Designing a minibinder against MraZ

A glutamate flanked by two arginines marks the site on the bacterial transcriptional regulator MraZ, on a helix beside a patch of leucine, valine and phenylalanine. The binder is a 76-residue protein with three helices.

Target sequence: MNFGELWGKMAPNGREISPIEVRLGFMGRYEVSVDQAGRVAIPTKFREILLQTYGEEGSHVVLAPIGPRIKVFPVPVWMERVESELMRLSRMNPLADQVFHLFYNKSVAQQLDSQSRVRIPSEMIEELGLGRKVFVTGQKDYMEIWPPEKWREAEEKFTANYEKTLAELFGGRPKQADA

Starting binder: DAALRFRRALYRTVREIRDEYEDDFDDDDLDFLLDRADFLHDLLADFYEQLDDDQREAFEEAAAAVLVSSFRERRR

A model of the two together, with the target as the first chain:
């Protein structure tokens, strides 16, 4: 993990975020309520990262249902990752092209409202089994919305497999910051 | 588990890239490739589970080529 973190645009004793926190991106896990309209408030720190990093475009995100969760991409990140990885894969493999089309058709562009909320389409809520509470997590340049039990299940499985796989392939402890 | 097989195939590609670049491969390169492999896995694992063995092999080859291409672009 990189050292240092502090101070964004929104001025000093409001203590919004630091330039270093902006560089580190979306980090952490927050439990957030889903209202009856399917809206989820983006954590204040994540909203400030969106604005500092992308300006006005940071109010626009893509919700992409993937496995047990929704990935929430700032639009610039979506364009880069879709163009650089998924479209390249789809050109190389006809079966991957089918996955790309399904993935793209299931994704929805949304705009954060004045209270920094995104609306999850009811179809996604039903398909993923989202309840009244979700985890909003950070993944550096994008966020995720998880059913809490699915997040815990995935964390347990990933930890068990990640250490074993890294040791098998690289002969050492999993690579992560000592923090 | 088919999802585990797919992740292992992606990580083997990361190892092969590291071995190709030898001393010119650092920890930041490894972090980059593991992040991109995990992203591909997250997007594609459910679909991969529904493929037969021949389709899985072809899918793995394509995903490996994407990782190689992404790394080559990074090194530019």
């Amino acid at each position: 993990m990189n050292f240092g973190e502090l101070w964004g645009k929104m001025a000093p004793n409001g203590r919004e975020i630091s330039p270093i926190e902006v560089r580190l991106g979306f980090m952490g896990r927050y439990e957030v309520s889903v209202d009856q309209a399917g809206r989820v408030a983006i954590p204040t720190k994540f909203r400030e990262i969106l604005l500092q990093t992308y300006g006005e475009e940071g109010s626009h995100v893509v919700l992409a249902p993937i496995g047990p969760r929704i990935k929430v991409f700032p639009v610039p990140v979506w364009m880069e990752r879709v163009e650089s990885e998924l479209m390249r894969l789809s050109r190389m493999n006809p079966l991957a092209d089918q996955v790309f089309h399904l993935f793209y058709n299931k994704s929805v562009a949304q705009q954060l409202d004045s209270q920094s909320r995104v609306r999850i389409p009811s179809e996604m809520i039903e398909e993923l089994g989202l309840g009244r509470k979700v985890f909003v997590t950070g993944q550096k340049d994008y966020m995720e919305i998880w059913p809490p039990e699915k997040w815990r299940e995935a964390e347990e499985k990933f930890t068990a497999n990640y250490e074993k796989t890294l040791a098998e392939l690289f002969g050492g402890r999993p690579k992560q910051a000592d923090a | 588990d088919a999802a585990l097989r797919f992740r292992r195939a992606l990580y083997r590609t990361v190892r092969e890239i590291r071995d190709e670049y030898e001393d010119d491969f650092d920890d930041d390169d490894l972090d980059f490739l593991l992040d991109r492999a995990d992203f591909l896995h997250d997007l594609l694992a459910d679909f991969y589970e529904q493929l037969d063995d021949d389709q899985r092999e072809a899918f793995e080859e394509a995903a490996a080529a994407v990782l190689v291409s992404s790394f080559r672009e990074r090194r530019r």

That glutamate is the target's E85, and the arginines are R81 and R88. All structures and outcomes here come from computation, not from experiment. Mutations are always in the binder, and each candidate is built from, and compared with, the best design so far.

1. Do R15->V, F39->E, L40->Y and V66->W together damage binding? They do; predicted binding suffers badly, and the candidate is dropped. No reliable pose emerges. Originally, F39 rests against the target's F73, R81 and Y142, and V66 against E85, R88 and L89. Charge at the first position or bulk at the second could be disruptive, but the four mutations cannot be separated.

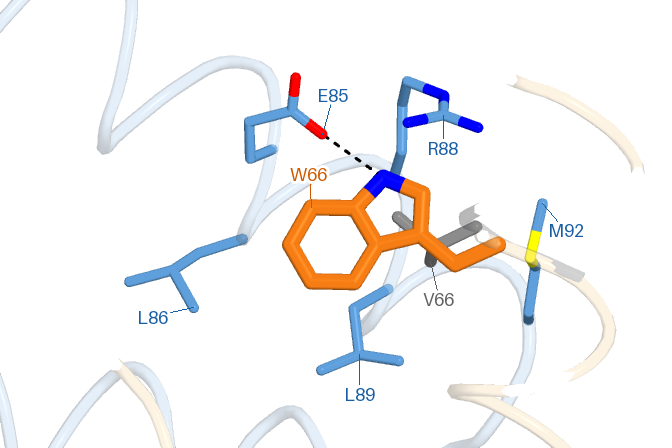
V66->W near target E85, R88 and L89, with the old side chain gray, the new one orange and target residues blue. Only one of the repeated predictions is pictured each time, with dashes for its possible hydrogen bonds; a bond that most other predictions lack is treated as absent in the text.

2. Does S70->H strengthen binding? Yes, in the model it does, and this becomes the best design so far. The serine in helix 3 hardly reaches the target's E85 and R88, whereas histidine lies against E85 and hydrogen bonds to it. The longer polar side chain seems to outweigh the loss of a salt bridge between binder R36 and E85.

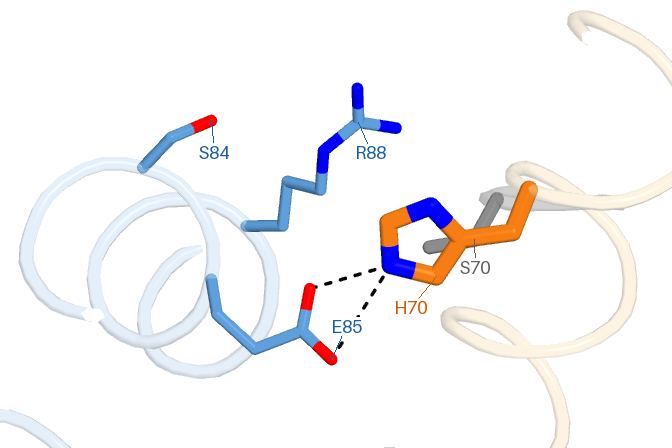
S70->H beside target S84, E85 and R88.

3. Could you tell me whether the L40->P candidate binds more tightly or more loosely? Far more loosely, by prediction, so leucine stays. L40 touches the target's E85 from within helix 2, and with proline there the complex cannot be placed reliably. Proline lacks the backbone hydrogen a helix needs, so it probably distorts this one.

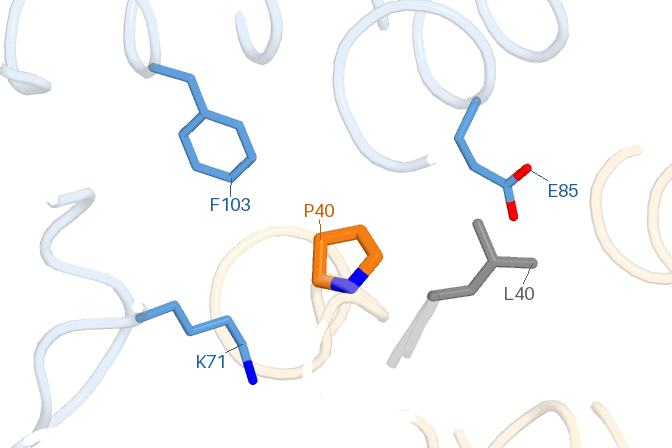
L40->P laid onto the earlier pose, near target K71, E85 and F103.

4. Do A3->Q and R8->E harm binding? They don't; computed binding improves, and both are kept. Neither new helix 1 residue holds a steady contact, and R8's salt bridge to the target's E168 is gone. In helix 2, F39 gains contact with target E85, L43 with V82, and D42 trades salt bridges to R69 and K71 for a hydrogen bond to Y142. The contacts do not clearly explain the gain.

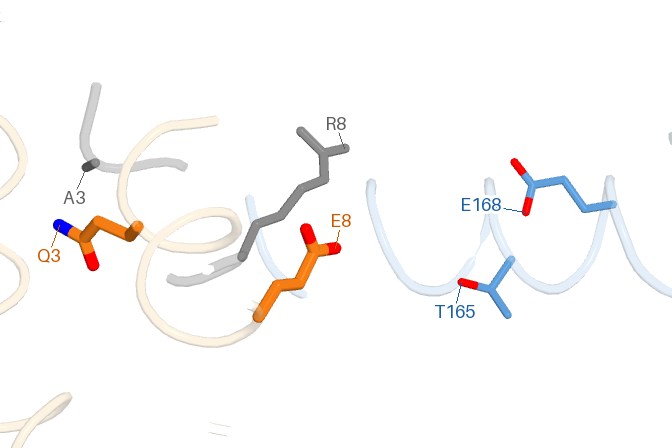
R8->E and A3->Q, with target T165 and E168.

5. Do A63->S and E73->Q tighten binding? No, predicted binding gets weaker, and neither is kept. Position 63 only grazes the target's L89 either way. At 73, a salt bridge to target R88 becomes a neutral hydrogen bond, which suggests that the negative charge is useful, though the serine may share the blame.

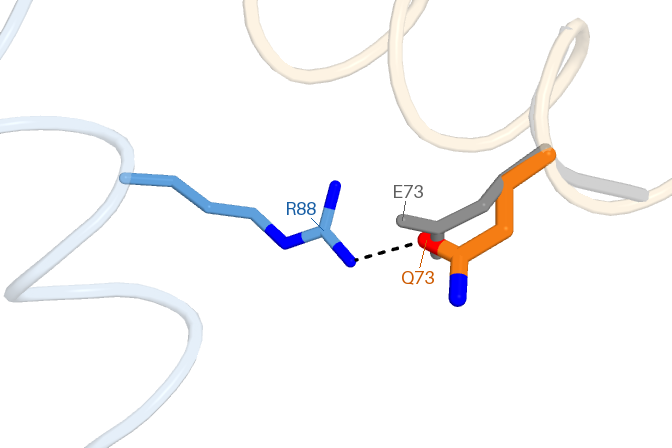
E73->Q beside target R88, with the old binder laid onto the new pose.

6. Is binding tighter or looser with L40->A, D42->N, F47->E and F59->V? Much looser in the model, so the candidate is discarded. F59 touches the target's L89, A96 and V99, while valine reaches only A96. Glutamate at 47 nearly loses V99, alanine at 40 nearly loses E85, and N42 replaces the hydrogen bond to Y142 with a backbone one to K71. Removing two aromatic rings from a hydrophobic patch is a plausible cause, though no mutation is isolated.

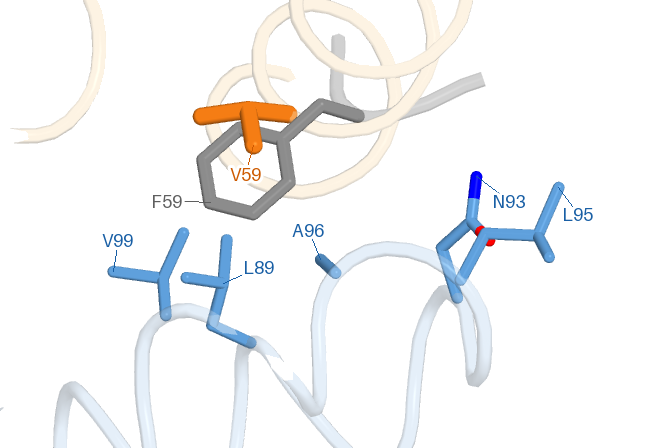
F59->V near target L89, A96 and V99.

7. Do L44->F, Q50->T, A58->E and E73->D damage binding? They don't; binding is predicted to improve, and all four carry forward. Leucine at 44 packs against the target's L89, but phenylalanine spans L86, L89, V99 and F103. Position 50 has no steady contact, 58 retains its backbone hydrogen bond to N93, and D73 preserves the salt bridge to R88. Fuller hydrophobic packing is the likeliest explanation, though it is not tested alone.

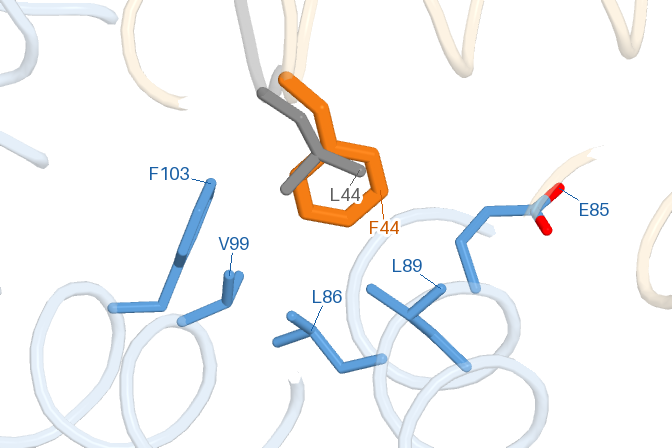
L44->F among target L86, L89, V99 and F103.

8. Do F59->I and S69->Y strengthen binding? No, modelled binding weakens, and both are set aside. Isoleucine touches the target's polar N93 in place of L89, and tyrosine leans on R88 without the serine's hydrogen bond. Binder F44 also loses target F103. Either mutation could be responsible.

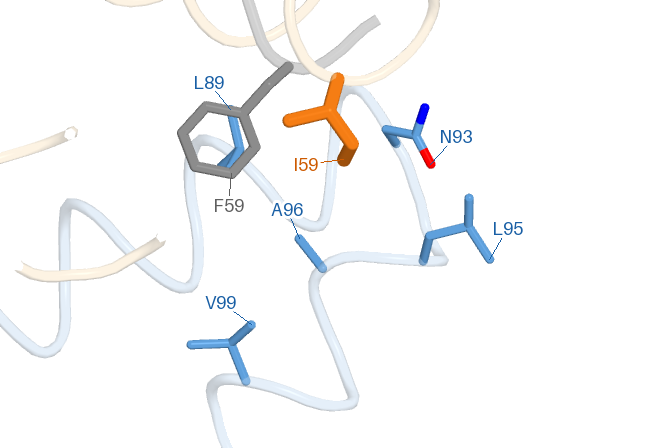
F59->I near target L89, N93 and V99.

9. Would the candidate with D35->M and F44->H hold more tightly or more loosely? Far more loosely, the prediction says, and it goes no further. Methionine cannot maintain D35's salt bridge to the target's R81. Histidine still touches L86, L89 and V99 but misses F103, and its polar ring probably suits these oily surroundings poorly.

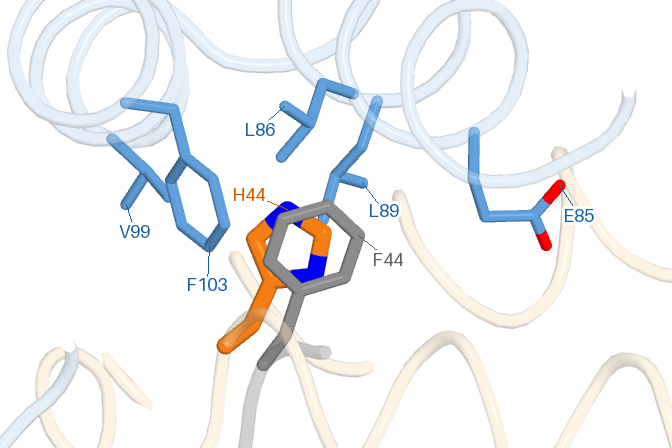
F44->H among target L86, L89, V99 and F103.

10. Do F39->E, Q55->V, E58->P and F59->Y hurt binding? They do; predicted binding suffers greatly, and all are rejected. No dependable pose is found. F39 normally lies against the target's R81, V82, E85 and Y142, where a glutamate might be repelled by E85. Proline may also disturb helix 3, where positions 55, 58 and 59 meet target L95, N93 and L89.

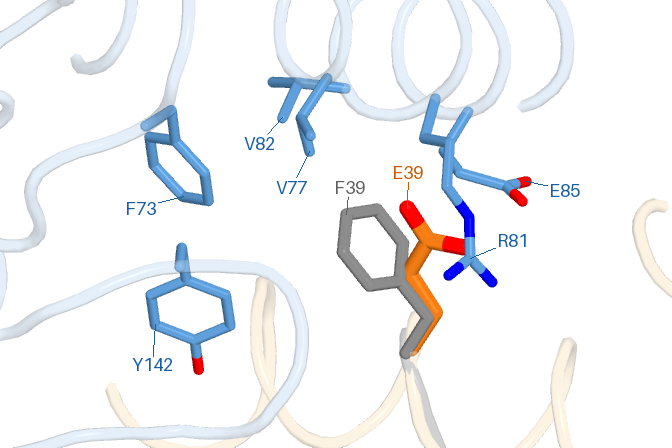
F39->E laid onto the earlier pose, near target R81, V82, E85 and Y142.

11. Do D1->Q, D35->E, F39->I and Q55->N improve binding? No, computed binding gets much weaker, and none is kept. Isoleucine retains only R81 of F39's four target partners. E35 still pairs with R81 but sits near the target's negative D141. N55 still touches L95, and position 1 has little contact either way. The missing ring is a leading suspect, perhaps alongside charge repulsion.

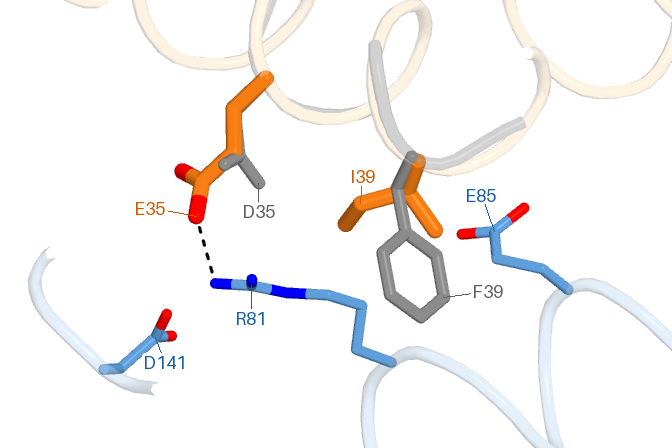
F39->I and D35->E near target R81, E85 and D141, with the old binder laid onto the new pose.

12. Do F44->M and E58->L make for a tighter or a looser complex? Looser, by prediction, so the best design so far stands. Methionine reaches the target's L89, V99 and F103 but not L86, and may fill the space less well than a rigid ring. L58 just brushes P94, and the backbone hydrogen bond to N93 disappears.

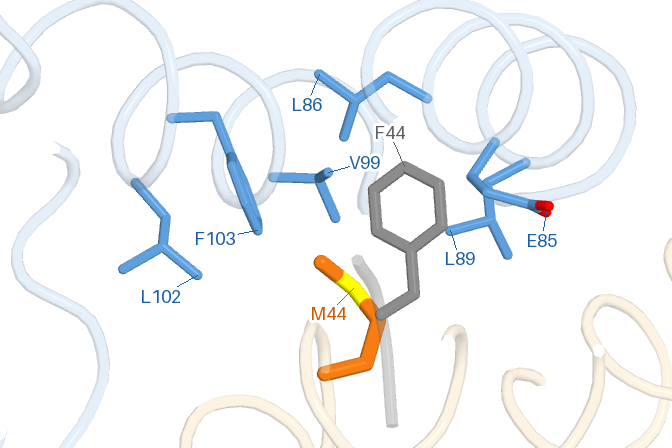
F44->M among target L86, L89, V99 and F103.

13. Do E58->T and F59->E impair binding? They do; modelled binding suffers, and the pair is dropped. Threonine touches the target's P94 in place of the backbone bond to N93. E59 makes its own hydrogen bond to N93 but gives up L89, apparently a poor exchange for hydrophobic packing.

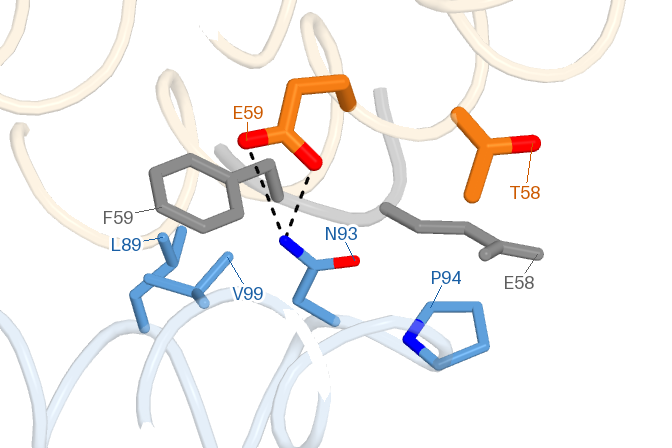
F59->E and E58->T near target L89, N93 and P94.

14. Does A62->H strengthen binding? No, predicted binding gets weaker, and alanine stays. Alanine nestles against the target's M92 and N93. Histidine keeps both, reaches P94, and hydrogen bonds to N93 and the backbone of M92. These added contacts do not explain the decline; crowding or the cost of burying a polar ring might.

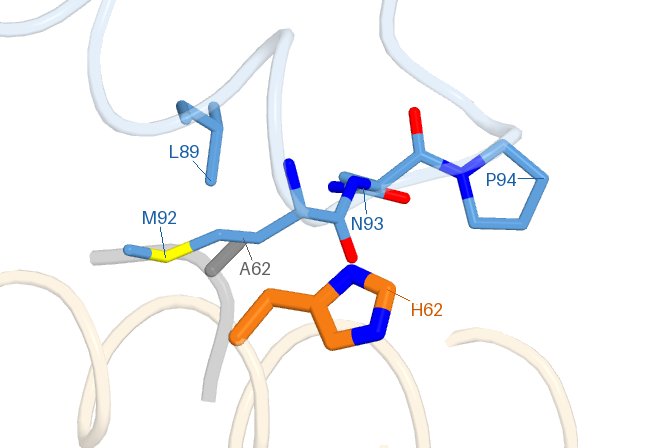
A62->H beside target M92, N93 and P94.

15. Could you say whether D28->E with L40->A binds more tightly or more loosely? More tightly in the model, and both are kept. Position 28 has no steady contact before or after. Alanine at 40 largely withdraws from the target's E85, and binder F44 now touches that residue. The smaller side chain may make room for the ring, although D28->E could contribute. This also suggests that L40->A is not the main problem in candidate 6.

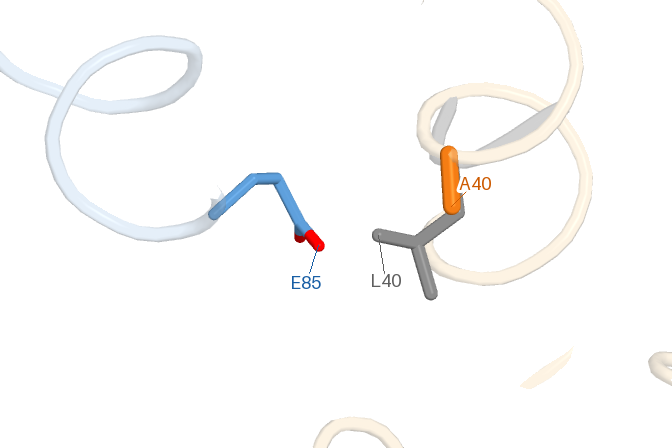
L40->A beside target E85.

Candidate 15 is the best overall, with a confidently modelled interface and much better predicted binding than the start. It carries A3->Q, R8->E, D28->E, L40->A, L44->F, Q50->T, A58->E, S70->H and E73->D.

Final binder: DAQLRFREALYRTVREIRDEYEDDFDDEDLDFLLDRADFAHDLFADFYETLDDDQREEFEEAAAAVLVSHFRDRRR

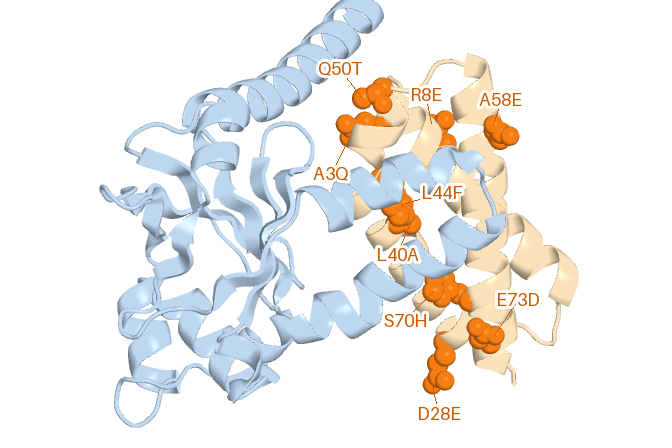
The final complex, with the target pale blue, the binder pale orange and side chains that differ from the start as orange spheres.

What does MraZ want from a binder? The predictions favor an interface carried by helices 2 and 3, with phenylalanines at its center: binder F44 against target L86, L89, V99 and F103, F39 against R81, V82, E85 and Y142, F47 against V99, and F59 against L89. Around these, they favor acidic residues at binder positions 35 and 73, facing target R81 and R88, histidine at 70 to hydrogen bond with E85, and alanine at 40 and 62. Candidates that lose those rings, those salt bridges or the backbone bond from position 58 to target N93 fare worse, though this evidence comes from combined mutations. Single mutations argue most directly against proline at 40 and histidine at 62.